Client: The target is a DUF952 domain-containing protein from a Chloroflexia bacterium, and the starting design is an 84-residue minibinder.

Target: MHCQTPDQSREQNITYHLVPEQIWSERGQRAEYVPEAFDAHGFIHCTNGLEPLVDVANMFYRADDRDYIVLVLNLALVHSEVRYDDPDQKFPHIYGALSTSAVIGRLTARRKDDGTFMGFASRA

Starting design: MYREFIYYAYEAALNALPYMERVGDPDAPEMRQLFEQLKSILEELKRDPSRAEELYRRASRVMRRVEVLSERLNRKRAERRRAA

Here is the predicted structure of the unmutated complex.
């Protein structure tokens, strides 16, 4: 993984989307993806940074025992409008379906028996 | 309070309800009511941002109750995993 350096555009384009693996797989071979909450919100919910994402997962998703994955997204490859509706710019919202070409990686969730998220990592 | 946490609490309720209703969880009717309240709060925030302080106070109370029910659900699921 390239370390963020003076050219901040490379690292600042990366965001993360938490989704149950089954939901991601149910798209089949389609070139576009929407999450379960898309009809209600009108956007795809993302978090800048893996450490904040672990906090989000533990605050809100511990009771959901589905197998979660994280989509690693390059926002420069997202064709739908991206907005930060929050003042801290931690949570990009993608207003439209996500082209799978913007997905540049996938991480799996590590969890304890009580549902606690321990982190996200590539499969070995 | 981050506005974003309201969205996440809404999603937590949305994600839990199908399972809770399918298995007849006694907390399911209350979780549904909380989900509808969060939905209404999010819609009102879009419509009238000047009410944000009031709506955030209501959301805080609703979110705390979603958390309680989610913790109870998590404990029930952990017990099932242990028994298997």
């Amino acid at each position: 993984m390239h370390c963020q350096t003076p050219d901040q555009s490379r690292e600042q384009n990366i965001t993360y989307h938490l989704v149950p693996e089954q939901i991601w797989s149910e798209r089949g071979q389609r070139a576009e993806y929407v999450p379960e909450a898309f009809d209600a919100h009108g956007f795809i919910h993302c978090t800048n940074g893996l450490e904040p994402l672990v906090d989000v997962a533990n605050m809100f998703y511990r009771a959901d025992d589905r197998d979660y994955i994280v989509l690693v997204l390059n926002l420069a490859l997202v064709h739908s409008e991206v907005r930060y509706d929050d003042p801290d710019q931690k949570f990009p919202h993608i207003y439209g379906a996500l082209s799978t070409s913007a997905v540049i990686g996938r991480l799996t969730a590590r969890r304890k028996d009580d549902g606690t998220f321990m982190g996200f990592a590539s499969r070995a | 309070m981050y506005r974003e946490f309201i969205y996440y609490a809404y999603e937590a309720a949305l994600n839990a309800l199908p399972y809770m209703e399918r298995v007849g969880d006694p907390d399911a009717p209350e979780m549904r009511q909380l989900f509808e309240q969060l939905k209404s709060i999010l819609e009102e925030l879009k419509r009238d941002p000047s009410r944000a302080e009031e709506l955030y106070r209501r959301a805080s109370r609703v979110m705390r109750r979603v958390e309680v029910l989610s913790e109870r659900l998590n404990r029930k699921r952990a017990e099932r995993r242990r028994a298997a």

How does the binder sit?

Consultant: Helix 1 makes most of the interface. Its Glu4 hydrogen-bonds to target His45 and His93, and its Glu11 to target His41, His45 and Tyr61. Between them, binder Phe5, Tyr7 and Tyr8 lie against a largely aromatic surface. Helix 3 adds salt bridges to target Arg62 and Asp65. All structures and effects here are computed, with no experimental confirmation.

Client: What do L42Y, E71K and R77S do?

Consultant: Predicted affinity is much lower. Binder Leu42 had no steady contact, but Glu71 and Arg77 paired with target Arg62 and Asp65. Reversing one charge and removing the other probably hurts, though the new design cannot be placed reliably.

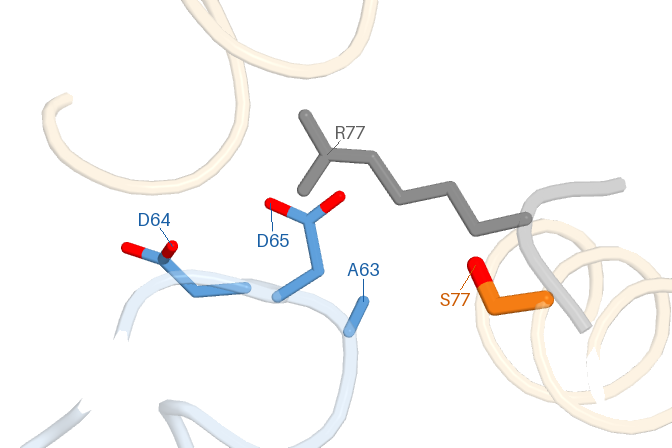
R77S near target Ala63, Asp64 and Asp65, with the old side chain gray, the new one orange and target residues blue. Each close-up shows one of several predicted models, with close polar atoms joined by dashes; only those that persist from model to model count as bonds in the text.

Client: And E11F alone?

Consultant: It lowers predicted affinity. The pose is uncertain, but phenylalanine cannot replace glutamate's hydrogen bonds to target His41, His45 and Tyr61, a likely cause.

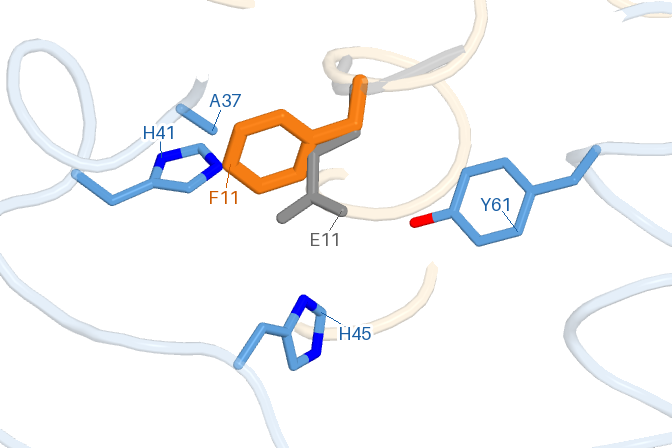
E11F laid onto the earlier pose, beside target Ala37, His41, His45 and Tyr61.

Client: How about E4L, L14N and L42Q?

Consultant: Predicted affinity falls sharply, with no dependable pose. Binder Leu4 cannot hydrogen-bond to the target histidines as glutamate did, and binder Asn14 is more polar than the leucine that met target Ala37. Either could contribute.

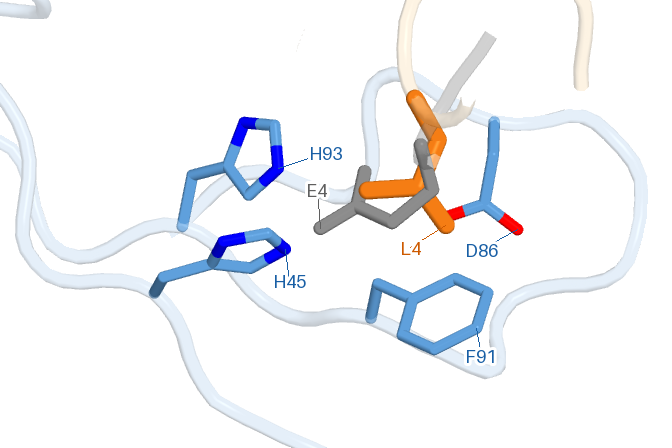
E4L laid onto the earlier pose, near target His45, Asp86, Phe91 and His93.

Client: What of Y2F, L14A and S70P?

Consultant: This design has lower predicted affinity, and its placement is unclear. Binder Tyr2 and Ser70 only grazed the target. Alanine offers target Ala37 less surface, and proline may distort helix 3.

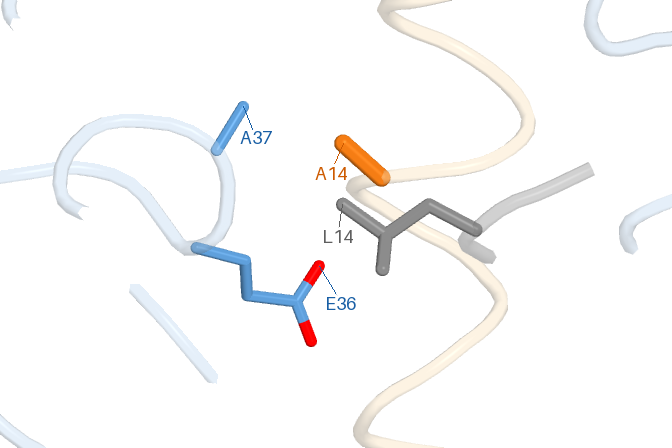
L14A beside target Glu36 and Ala37.

Client: What happens with Y8R?

Consultant: Predicted affinity is much higher, and this becomes the reference. Arginine keeps tyrosine's packing against target His45, Val56, Phe60 and Tyr61, leaves Phe91, and hydrogen-bonds to Tyr61 instead of Thr47. Its flat, positive tip may suit those aromatic rings. Binder residues 2 to 4 also gain contacts with target Asp86.

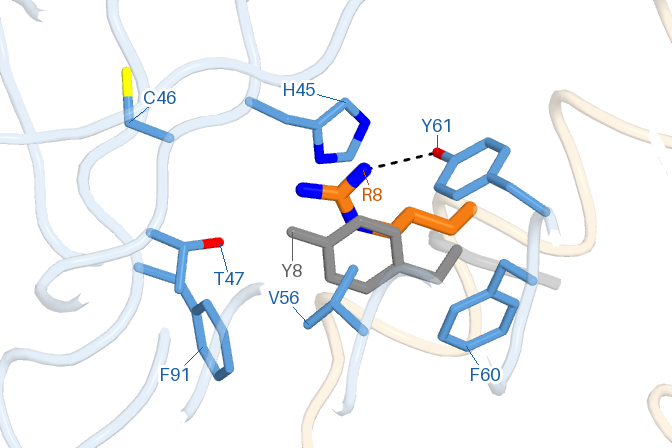
Y8R among target His45, Thr47, Val56, Phe60, Tyr61 and Phe91.

Client: From there, F5T, E11H and L42Y?

Consultant: They leave predicted affinity far lower and the pose unresolved. Threonine probably cannot cover target Met59, Phe60 and Phe91 as binder Phe5 did, and histidine lacks the negative charge that faced target His41 and His45.

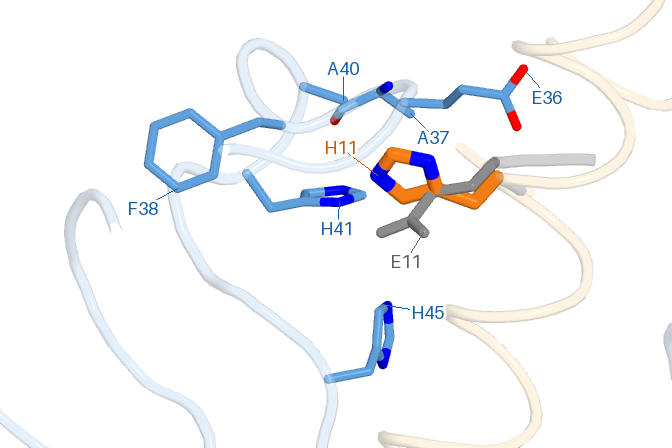
E11H laid onto the earlier pose, near target Ala37, His41 and His45.

Client: And Y2F, E4L and Y7M?

Consultant: Predicted affinity drops steeply. No reliable pose emerges, but the changes remove groups that hydrogen-bonded to target Asp88, His45 and His93, plus the ring lying against target His41, Phe43 and His93. Their effects cannot be separated.

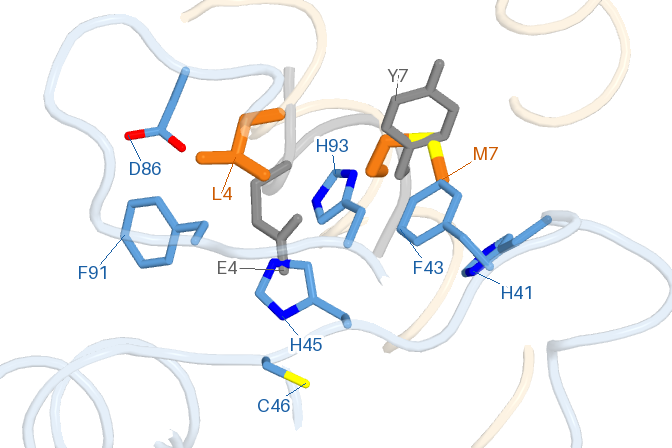
E4L and Y7M near target His41, Phe43, His45 and His93.

Client: What about R3Q, E4A and R8M?

Consultant: The result is much lower predicted affinity, without a trustworthy pose. Binder Arg3 bonded through its backbone, which glutamine could also do. Likelier costs are the side-chain hydrogen bonds from binder Glu4 to the target histidines and from binder Arg8 to target Tyr61.

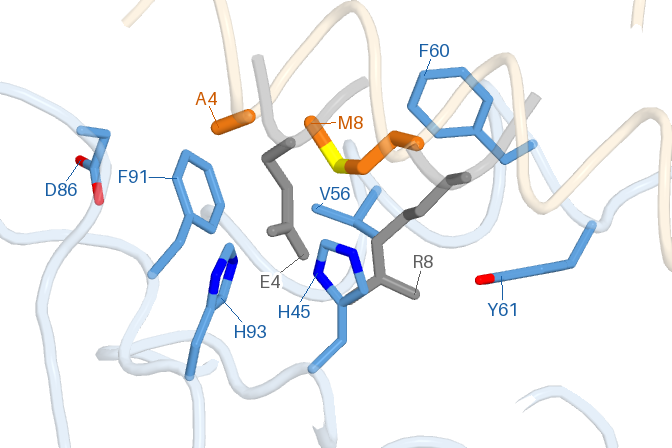
R8M and E4A near target His45, Phe60, Tyr61 and His93.

Client: How do Y2I, A9F and L42Q fare?

Consultant: Predicted affinity is far lower, and the new contacts are uncertain. Binder Tyr2 rested on the target loop from Asp86 to Phe91 and hydrogen-bonded to Asp88. Isoleucine lacks that hydroxyl, while binder Phe9 may crowd target Phe60 where alanine fitted.

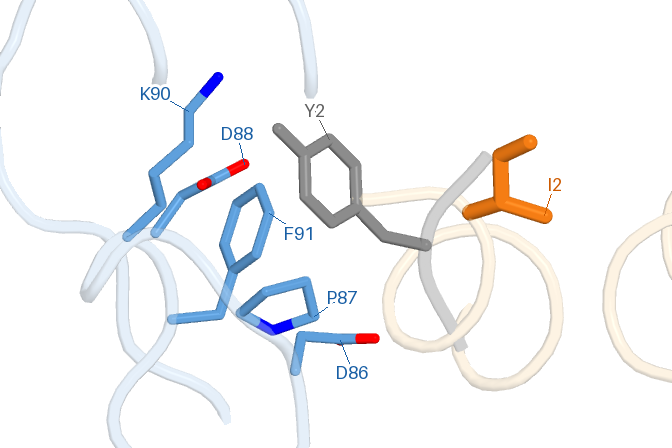
Y2I laid onto the earlier pose, beside target Asp86, Pro87, Asp88, Lys90 and Phe91.

Client: And R3K, R8Y and A12G?

Consultant: Predicted affinity rises greatly, making this the reference. Binder Lys3 lies against target Asp85, a suitable neighbor for a positive charge, where arginine had a backbone bond to Asp86. Binder Tyr8 regains target Thr47 and Phe91, and binder Gly12 just brushes target Phe60. Only R3K and A12G now differ from the start, so that pair helps, though neither is isolated.

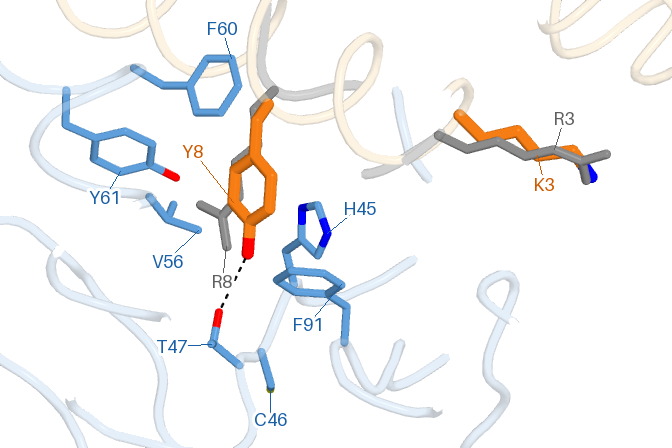
R8Y and R3K, with target His45, Thr47, Phe60, Tyr61 and Phe91.

Client: What do Y7F, E11L and K46L give?

Consultant: Much lower predicted affinity, with no settled pose. Each removes a hydrogen-bonding group: binder Tyr7 reached target Asp85, binder Glu11 reached target His41, His45 and Tyr61, and binder Lys46 reached the backbone of target Ala40. Nonpolar replacements probably leave those partners unsatisfied.

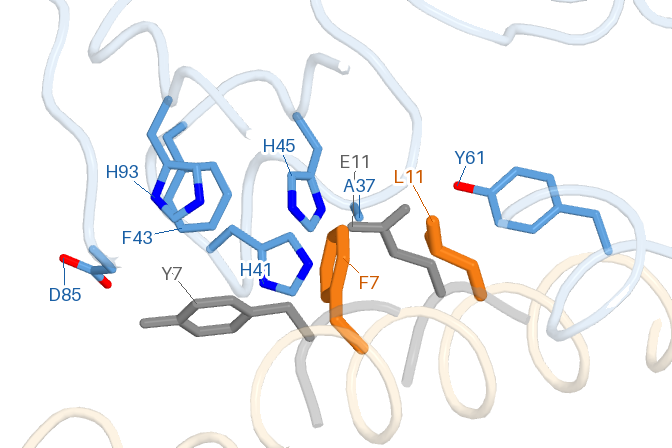
Y7F and E11L laid onto the earlier pose, near target His41, His45, Tyr61 and Asp85.

Client: How about E4Y, F5A and Y19Q?

Consultant: Predicted affinity falls a long way. Binder Tyr4 touches target Asp86 and Phe91 but loses glutamate's bonds to His45 and His93, and binder Ala5 hardly reaches target Phe60. A new hydrogen bond from binder Gln19 to target Asp65 apparently cannot compensate.

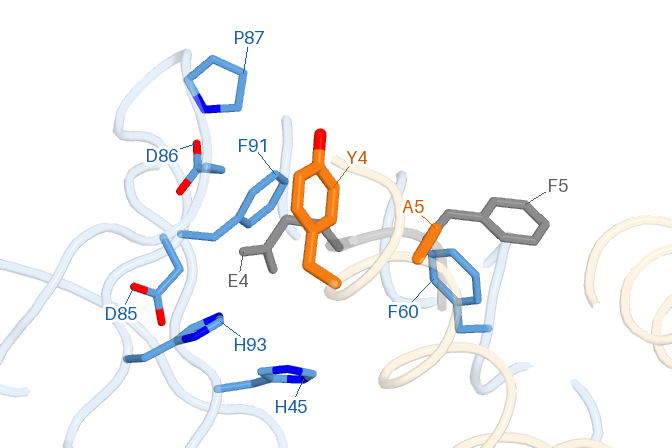
E4Y and F5A near target His45, Phe60, Asp86, Phe91 and His93.

Client: And Y8L, E11D and R81H?

Consultant: Together they make predicted affinity much lower. Binder position 8 loses target Thr47 and Phe91. Binder Asp11 still bonds to target His41 and Tyr61 but misses His45, and binder His81 loses arginine's bond to the backbone of target Asp113. All three side chains are shorter, so reach may matter.

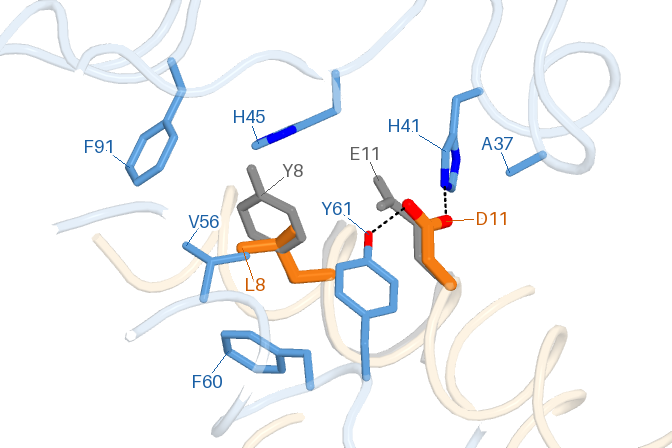
Y8L and E11D among target His41, His45, Phe60, Tyr61 and Phe91.

Client: What of Y8R, Y10H and M63F?

Consultant: Predicted affinity is higher, and all three carry forward. Binder Arg8 hydrogen-bonds to target Tyr61 as well as Thr47. Binder His10 hydrogen-bonds to target His41, where tyrosine only packed, and binder Phe63 meets target Phe60 as methionine did. Y8R helped alone earlier, but its share here is unknown.

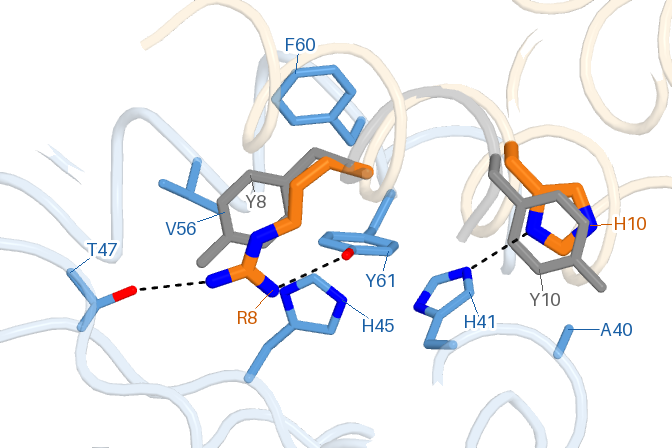
Y8R and Y10H near target His41, His45, Thr47, Phe60 and Tyr61.

Client: And E11R by itself?

Consultant: Predicted affinity is far below the reference. Arginine forms a salt bridge with target Glu36, but loses the hydrogen bond to target Tyr61 and approaches target Arg66. The lost bond and charge repulsion plausibly outweigh the new pairing.

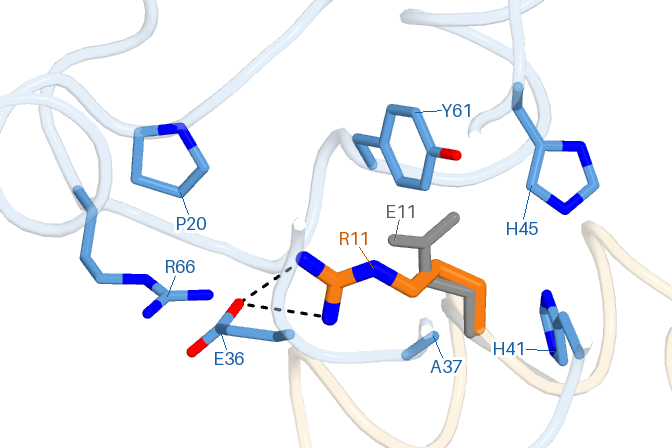
E11R near target Glu36, Tyr61 and Arg66.

Client: What about A9N, F63Y and E67Q?

Consultant: Predicted affinity is essentially unchanged, so the reference stays. Binder positions 9 and 63 still meet target Phe60, and position 67 still only skims target Met59. Binder Tyr63 adds packing and a hydrogen bond to that methionine's backbone, with no evident net benefit.

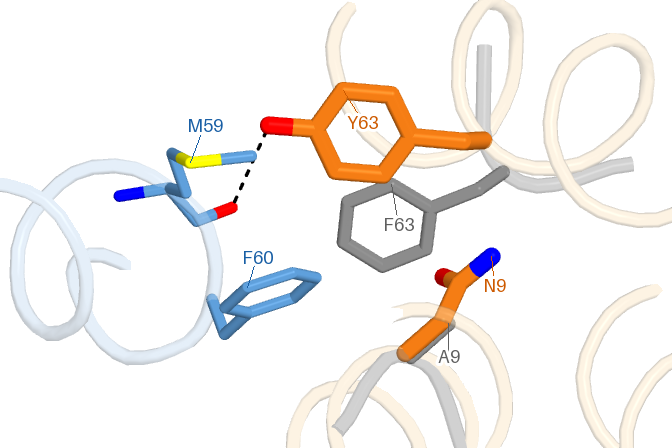
F63Y and A9N beside target Met59 and Phe60.

Client: Which design comes out best overall?

Consultant: The one carrying R3K, Y8R, Y10H, A12G and M63F. Its interface is confidently modelled, and its predicted affinity is much higher than the start's.

Best design: MYKEFIYRAHEGALNALPYMERVGDPDAPEMRQLFEQLKSILEELKRDPSRAEELYRRASRVFRRVEVLSERLNRKRAERRRAA

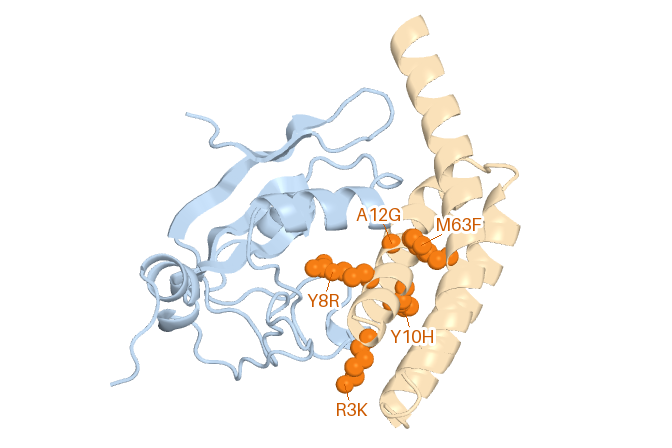
The whole final complex, target pale blue and binder pale orange, with side chains that differ from the start as orange spheres.

Client: So what does this target want from a binder?

Consultant: The predictions favor a helix that brings hydrogen-bonding side chains to the target's histidines and aromatic rings. The clearest evidence comes from single changes: glutamate beats phenylalanine or arginine at binder position 11, and arginine beats tyrosine at position 8, though tyrosine also serves well there.

Combined changes suggest keeping binder Glu4 for target His45 and His93, binder Phe5 for target Phe60, and binder Tyr7 for target His41 and Phe43. They also support the binder's Lys3 with Gly12, and its Glu71 and Arg77 opposite target Arg62 and Asp65. Avoid nonpolar or shorter replacements at binder positions 4, 8 and 11, since every design containing one has lower predicted affinity.